# Editing an antibody against a bacterial pleckstrin homology domain

The target was a bacterial pleckstrin homology domain-containing protein, and the binder was an antibody Fv with two chains, VH and VL.

Target sequence: MATARQRFPMRLERCALPFLAICGGLPRWSYVEVGPQDLLLRFGWAFAATIPRDEIEFVRPARWSPLVGLGWRVTLNGSIGLIGSLAGVVEIGLRRRRLFRLAVLPWPTRRLFVSLQDPEAFLHALTSLPSPS

Starting design: VH: EVQLQESGPSLVKPSQTLSLTCSVTGDSVSNYYWSWIRKFPGNKLEYMGYIDSDGSTYYHPSLKSRISITRDTSKNQHYLQLSSVTTEDTATYYCANHFYSYWGEGTLVTVSA VL: DIVLTQSPATLSVTPGDSVSLSCRASQSVLGFLHWYQQKSHESPRLLIKYAKMLQSGIPSRFSGSGSGTDFTLSINSVETEDFGMYFCQQSYKDPETFGGGTKLEIK

Predicted starting complex, target first:
Amino acid sequence: MATARQRFPMRLERCALPFLAICGGLPRWSYVEVGPQDLLLRFGWAFAATIPRDEIEFVRPARWSPLVGLGWRVTLNGSIGLIGSLAGVVEIGLRRRRLFRLAVLPWPTRRLFVSLQDPEAFLHALTSLPSPS
Amino acid sequence: EVQLQESGPSLVKPSQTLSLTCSVTGDSVSNYYWSWIRKFPGNKLEYMGYIDSDGSTYYHPSLKSRISITRDTSKNQHYLQLSSVTTEDTATYYCANHFYSYWGEGTLVTVSA
Amino acid sequence: DIVLTQSPATLSVTPGDSVSLSCRASQSVLGFLHWYQQKSHESPRLLIKYAKMLQSGIPSRFSGSGSGTDFTLSINSVETEDFGMYFCQQSYKDPETFGGGTKLEIK
Repeated sequence: MATARQRFPMRLERCALPFLAICGGLPRWSYVEVGPQDLLLRFGWAFAATIPRDEIEFVRPARWSPLVGLGWRVTLNGSIGLIGSLAGVVEIGLRRRRLFRLAVLPWPTRRLFVSLQDPEAFLHALTSLPSPS
Repeated sequence: EVQLQESGPSLVKPSQTLSLTCSVTGDSVSNYYWSWIRKFPGNKLEYMGYIDSDGSTYYHPSLKSRISITRDTSKNQHYLQLSSVTTEDTATYYCANHFYSYWGEGTLVTVSA
Repeated sequence: DIVLTQSPATLSVTPGDSVSLSCRASQSVLGFLHWYQQKSHESPRLLIKYAKMLQSGIPSRFSGSGSGTDFTLSINSVETEDFGMYFCQQSYKDPETFGGGTKLEIK
């Protein structure tokens, strides 16, 4: 029997929870879910998307500037950030630009940033899937 | 398949600018992140920096004042420039994608008078 | 900078032996540790990504393990084509850094 999906909660700073809730970042509804074929990303009511695994080029640790801030964000180079903490930030790089809905606005990007409670467990789950050969 | 080839002078005098070209075949230079890595005598590898698909760059802090990585999408090439070189910059220079799945053959650059 | 210390510096073995190469990081890199092989007069070749993810085209006798600060590349039943240099590399914190290498040579 195959393991279906594994959920990794996003990291949300407790002191920022009122601001994150206003921005849509709710603790129970903010996570990355790893499946055999895809990732499901959700940041409260503000963002939800399914990304096919074969569209993911890389995953790396990243930093997030305090000047950009927490919440759902867009950077000057067009990246989307779903950030509840400056800790545990991971960049998910896509092979090509994909259109996402960020709150009510369409936004194409190749780079998504998320803050995770346990980036190592996420990386382990993602890398435990067999490579196509 | 993606193939990478470094080119440029093999001998550079101290204080001059080292300039290398990486030619990409098999795919567009704008589809990948491109890195430069060098291997010193004694088998020590140093990551120098990269240019991403939208032209943003990252440079190693120790090189930031004298390194430049650029690209030309019409020629399907990316470039390394390292100014004010010294003999300590003698190394084999590789271009690679940022995740190091594709590497060029490497080119030895010697800095000497 | 995160320093990666590889041991041993040189490992002399006979074909058919099983070996383990060590890489120790000066601080945790979680699972963002990668292994490369470089044979004489060749470019580096990525073997293992994210500590344990074997890359396409790499023989199954290669495997990786570890997390945090201690990582191991294992080669089950070394073949003559496996001799050369092996490097670890971390991508957890900028600047990315490489280990000093382990030379795998014939006894």

The starting design sat across a target strand running from E57 to P61 and a nearby helix. VH Y33 and VH F99 rested on the strand's F58, while other VH residues made polar contacts with the target's R60, R110 and R111. VL Y50 hydrogen-bonded to the strand's backbone and lay against L123 and T127 of the helix.

Numbering is sequential along each chain, and residues without a VH or VL label belong to the target. All structures and binding effects here came from computation, not experiment. Each candidate was built on and compared with the template, the best design up to that point.

## Candidate 1: VL 92

The edit was Y to L at position 92 of VL, where the CDR-L3 tyrosine lay against P61. Predicted affinity increased, and this became the template.

Leucine kept the P61 contact while the antibody shifted. VL K49 gained a salt bridge to E57, and VL F32 traded R60 and P61 for T127. A smaller hydrophobic group apparently sufficed against the proline and may have let the Fv settle better.

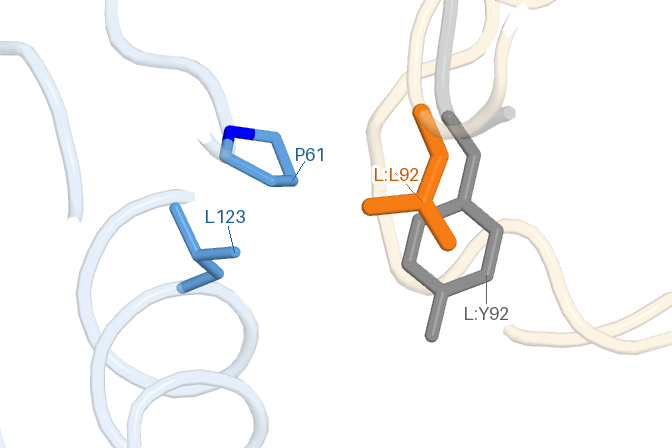
VL Y to L at position 92 near P61 and L123, with the old binder overlaid on the new pose, the old side chain gray, the new one orange and target residues blue. Each close-up shows one of several predicted models, with close polar atoms joined by dashes; the text follows the consensus of the predictions, so the two can differ.

## Candidate 2: VL 31

In CDR-L1, a glycine that grazed T127 was replaced: G to R at position 31 of VL. Predicted affinity decreased sharply, so the template stayed.

No reliable binding arrangement emerged. Arginine may have been too large for the space beside the helix, or the loop may have needed glycine's flexibility.

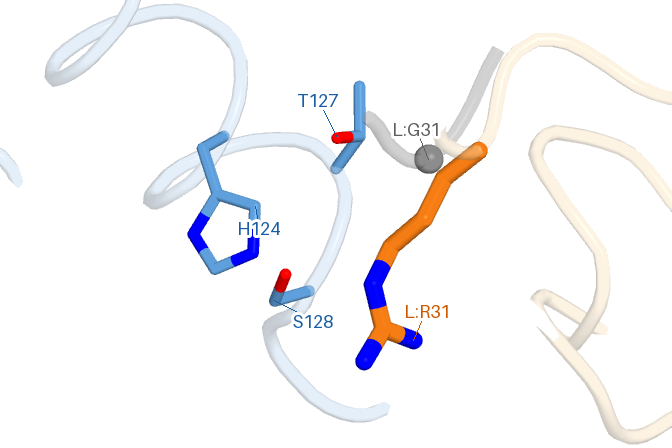
VL G to R at position 31, with the target's H124, T127 and S128.

## Candidate 3: VH 30

Next came S to T at position 30 of VH, a CDR-H1 site with no consistent target contact. Predicted affinity was essentially unchanged, and serine was retained.

Threonine made no lasting contact either, so its extra methyl group probably had nothing to act on.

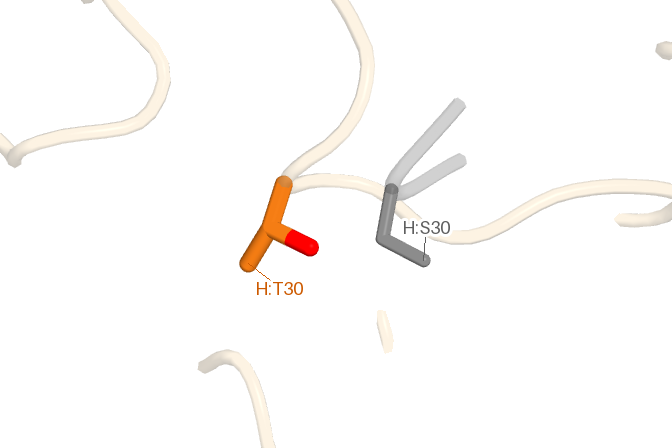
VH S to T at position 30, with no target residue close enough to draw.

## Candidate 4: VH 31

This candidate carried N to D at position 31 of VH, where the asparagine had a backbone hydrogen bond with R110. The edit increased predicted affinity and was carried forward.

Aspartate only brushed R97, R110 and R111, but a negative charge plausibly suited that arginine cluster. Next door, VH Y32 gained contact with F58 and a hydrogen bond to the backbone of L94. VH Y33 reached E91, while VL F32 lost V59 and T127.

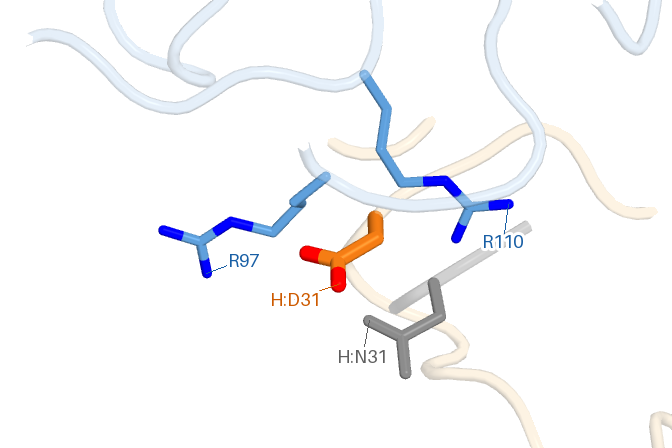
VH N to D at position 31, with the target's R97 and R110.

## Candidate 5: VH 33, VH 99 and VL 50

Three aromatics changed: Y to W at position 33 and F to M at position 99 of VH, and Y to W at position 50 of VL. VH Y33 had hydrogen-bonded to R60, E91 and R111, and VH F99 had rested on F58. VL Y50 had touched T127 and bonded to the backbone of V59. Together the edits decreased predicted affinity, and none was kept.

All three new residues touched F58, but both tyrosines' hydrogen bonds disappeared, and VL K49 sat near the like-charged R95. Either change could have mattered, and no single edit could be blamed.

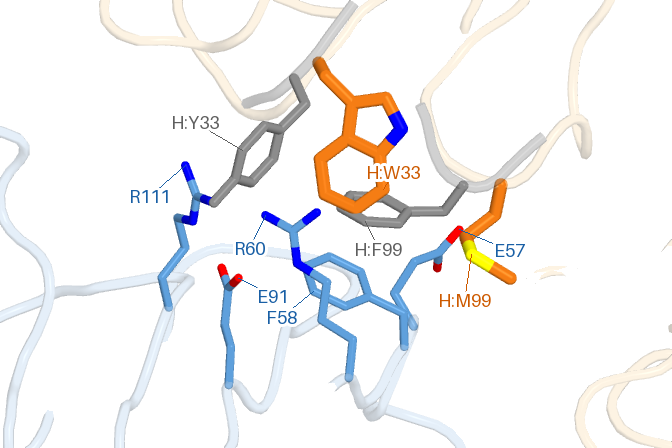
VH Y to W at position 33 and F to M at position 99, with the target's E57, F58, R60, E91 and R111.

## Candidate 6: VH 53, VL 30 and VL 54

Here S to Q at position 53 of VH joined L to Y at position 30 and L to N at position 54 of VL. The serine had hydrogen-bonded to N77 and R111, VL L30 had leaned on E120, and VL L54 had skimmed S131. A large decrease in predicted affinity ruled the set out.

Glutamine bonded to N77, S79 and R111, tyrosine bonded to E120, and asparagine stayed marginal. However, hydrogen bonds from VH Y33 to R60 and from VL K49 to the E57 backbone vanished. Larger side chains at the edges may have disturbed the central fit.

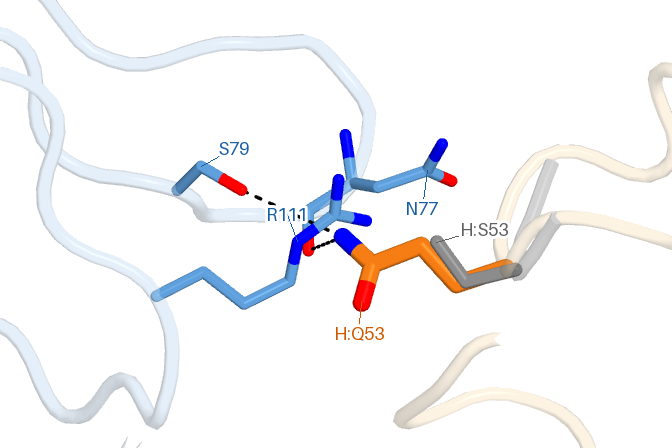
VH S to Q at position 53, with the target's N77, S79 and R111.

## Candidate 7: VH 27

The edit D to N at position 27 of VH neutralized a CDR-H1 residue that formed a salt bridge with R110. Predicted affinity held about steady, and the template kept aspartate.

Asparagine scarcely reached R110, while VL F32 regained V59 and T127. Either the bridge contributed little or those contacts offset its loss.

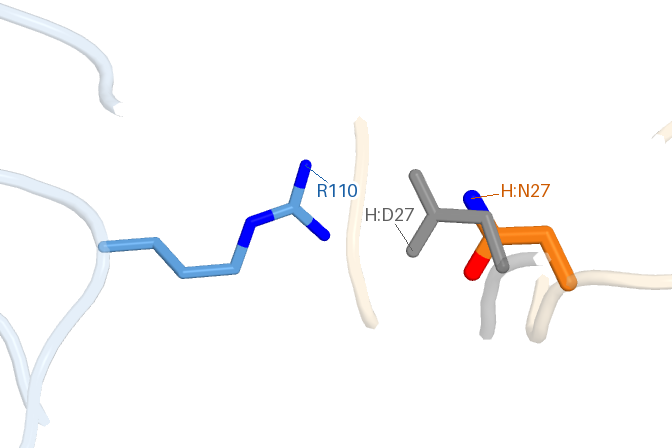
VH D to N at position 27, with the target's R110.

## Candidate 8: VH 102 and VL 32

This candidate paired Y to H at position 102 of VH with F to R at position 32 of VL. The tyrosine had been at the fringe of E57, and the phenylalanine had nestled against R60, P61 and L123. Predicted affinity decreased steeply, and both edits were dropped.

Histidine had no stable contact. Arginine bonded to the V59 backbone but gave up P61 and L123 and lay against R60. A positive charge in that partly hydrophobic spot, beside another arginine, was a likely cause, though it was not tested alone.

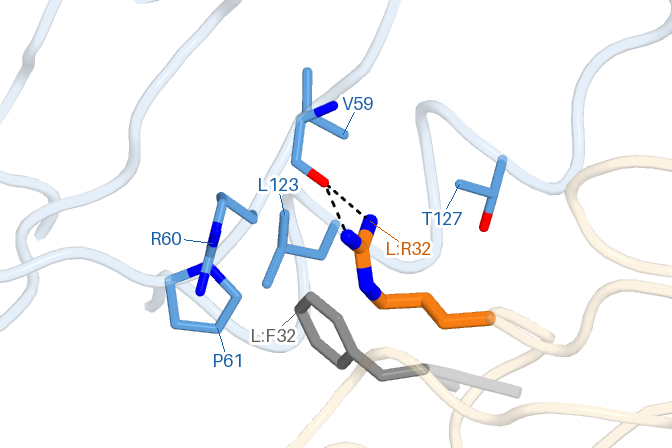
VL F to R at position 32, with the target's V59, R60, P61, L123 and T127.

## Candidate 9: VH 99, VL 30 and VL 54

The edits were F to V at position 99 of VH, plus L to Y at position 30 and L to F at position 54 of VL. The old residues had touched F58, E120 and, faintly, S131, respectively. The template stood, because predicted affinity decreased.

Valine touched E57 and F58, tyrosine stayed on E120, and VL F54 found no regular partner. Losing an aromatic ring against F58 may have hurt, as may the added bulk at VL 30.

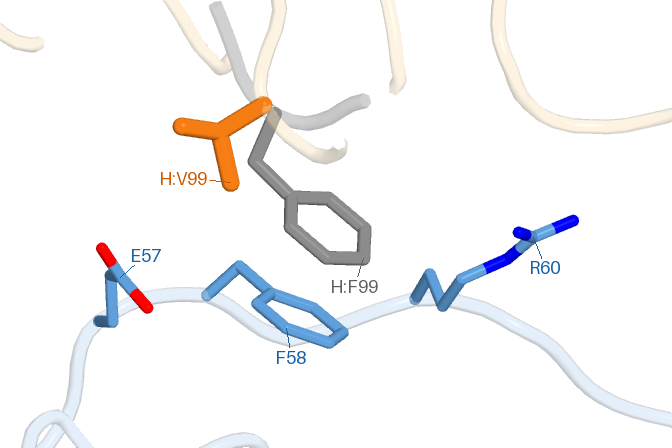
VH F to V at position 99, with the target's E57, F58 and R60.

## Candidate 10: VH 99 and VL 52

F to K at position 99 of VH came with K to M at position 52 of VL. The phenylalanine had rested on F58, while the old lysine had no steady contact in this template. The pair decreased predicted affinity and was discarded.

The new lysine did not engage the target, methionine only grazed T127, and VH Y33 lost its packing against R111. A flexible, charged side chain was probably a poor partner for the F58 ring.

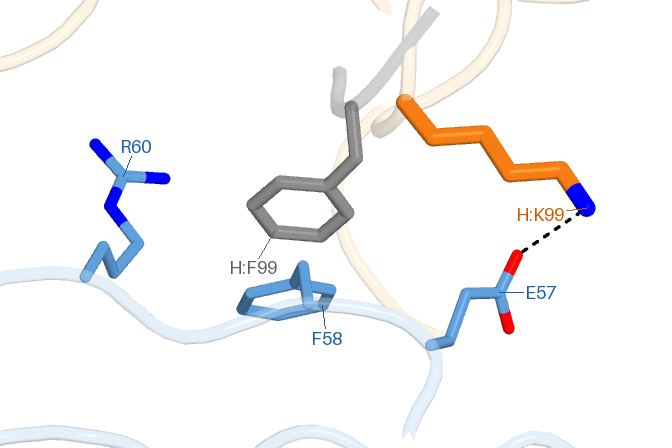
VH F to K at position 99, with the target's E57, F58 and R60.

## Candidate 11: VH 33 and VH 97

Both edits fell in VH: Y to S at position 33 and N to Q at position 97. The tyrosine had packed against and bonded to R60, E91 and R111, whereas the asparagine had just reached E57. Predicted affinity decreased by a wide margin, leaving the template in place.

Neither replacement held a contact. The antibody shifted, and VH Y32 lost F58 and L94. Serine was probably too small to fill the space the ring had occupied.

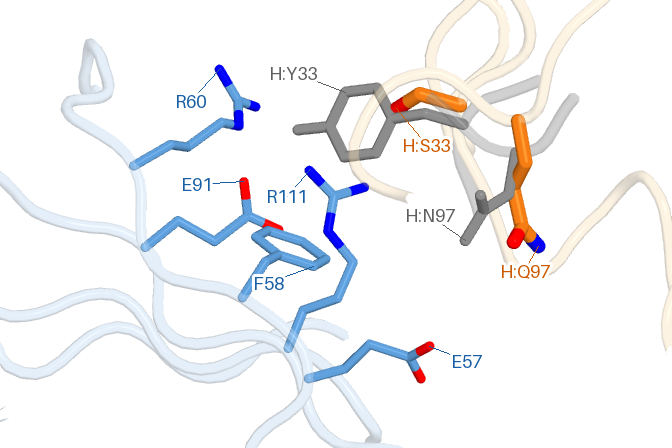
VH Y to S at position 33 and N to Q at position 97, with the target's E57, F58, R60, E91 and R111.

## Candidate 12: VL 53

In CDR-L2, the edit was M to Q at position 53 of VL, where methionine lightly touched R53 and S131 of the target. An increase in predicted affinity made this the new template.

Glutamine kept those light contacts and added others with L126, T127 and L129. None was firm enough to explain the gain, though an amide may have suited the exposed backbone at the helix end.

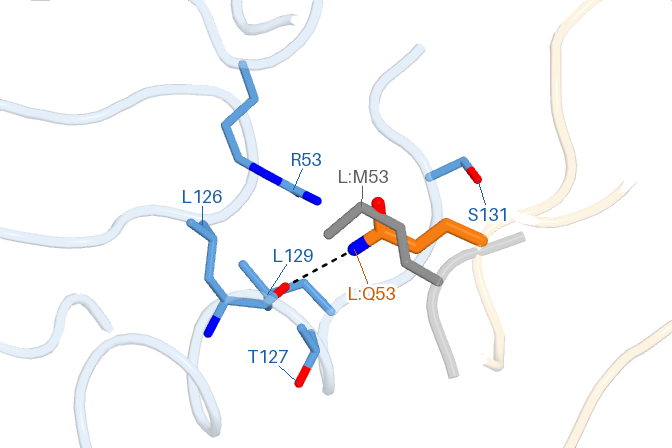
VL M to Q at position 53, with the target's R53, L126, T127, L129 and S131.

## Candidate 13: VH 33, VH 98 and VL 32

This set combined Y to W at position 33 and H to G at position 98 of VH with F to L at position 32 of VL. The tyrosine had touched F58 and bonded to R60, E91 and R111, and the histidine had no steady partner. The phenylalanine had covered V59, R60, P61 and L123. Predicted affinity increased, and all three edits entered the template.

Tryptophan lay against F58, R60 and R111 without hydrogen bonds, glycine made no contact, and leucine sat loosely between strand and helix. The same tryptophan had appeared in candidate 5, so the accompanying edits seemed to matter. The two smaller residues may have made room for it.

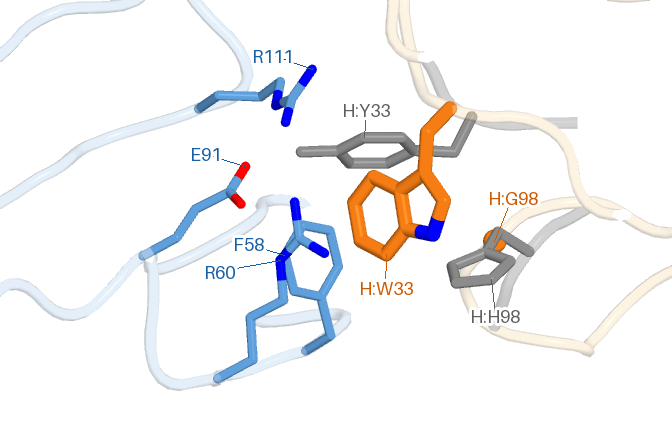
VH Y to W at position 33 and H to G at position 98, with the target's F58, R60, E91 and R111.

## Candidate 14: VH 100 and VL 30

Y to L at position 100 of VH was combined with L to V at position 30 of VL. The tyrosine had no lasting target contact, and the old leucine had touched E120 and L123. With both edits, predicted affinity increased, and they were kept.

VH L100 stayed off the target, while valine settled on L123 and H124. VL L32 closed onto L123, VH Y32 bonded to E57, and VL K49 swapped its E57 salt bridge for a hydrogen bond to the I56 backbone. A snugger fit on the helix was plausible, but neither edit was isolated.

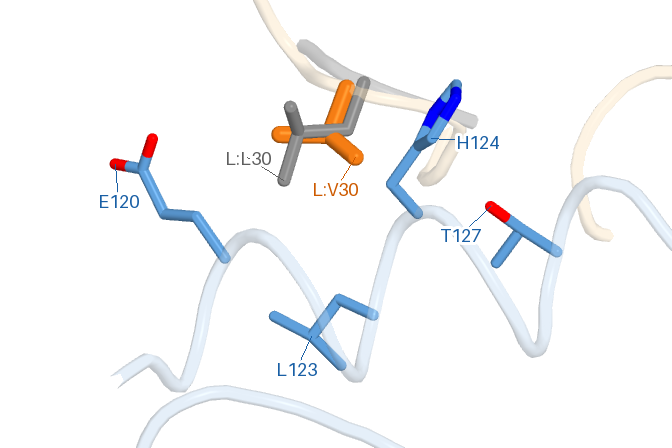
VL L to V at position 30, with the target's E120, L123, H124 and T127.

## What the predictions favored for this target

Candidate 14 was the best design overall, with predicted affinity far above the start and a confidently modelled interface. It carried D31, W33, G98 and L100 in VH, and V30, L32, Q53 and L92 in VL.

Final design: VH: EVQLQESGPSLVKPSQTLSLTCSVTGDSVSDYWWSWIRKFPGNKLEYMGYIDSDGSTYYHPSLKSRISITRDTSKNQHYLQLSSVTTEDTATYYCANGFLSYWGEGTLVTVSA VL: DIVLTQSPATLSVTPGDSVSLSCRASQSVVGLLHWYQQKSHESPRLLIKYAKQLQSGIPSRFSGSGSGTDFTLSINSVETEDFGMYFCQQSLKDPETFGGGTKLEIK

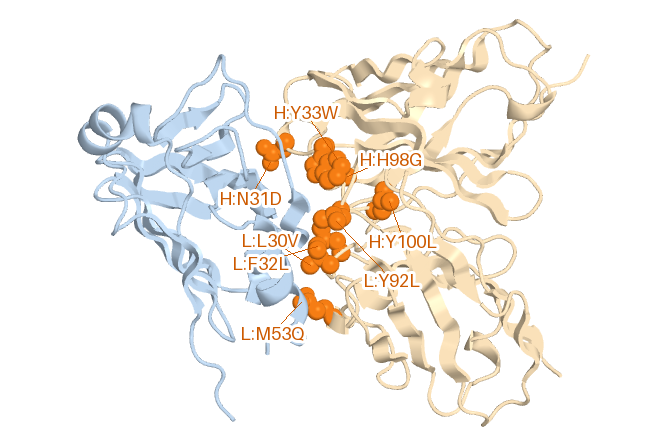
The whole final complex, with the target pale blue, the binder pale orange and side chains that differ from the start as orange spheres.

The predictions favored aromatic rings around the target's F58, supplied by VH Y32, VH W33, VH F99 and VL Y50, which also bonded to the V59 backbone. They favored acidic residues facing the arginine cluster: VH D31 ended up in salt bridges with R97 and R110, and VH D52 paired with R111. The bridge from VH D27 appeared dispensable.

Against P61 and L123, modest hydrophobic side chains at VL 30, 32 and 92 fared well. The helix end suited a polar VL Q53, which bonded to the L129 backbone in the final model.

The changes to avoid were arginine at VL 31 and, on the weaker evidence of combined edits, arginine at VL 32, tyrosine at VL 30, a small residue at VH 33 and loss of the ring at VH 99.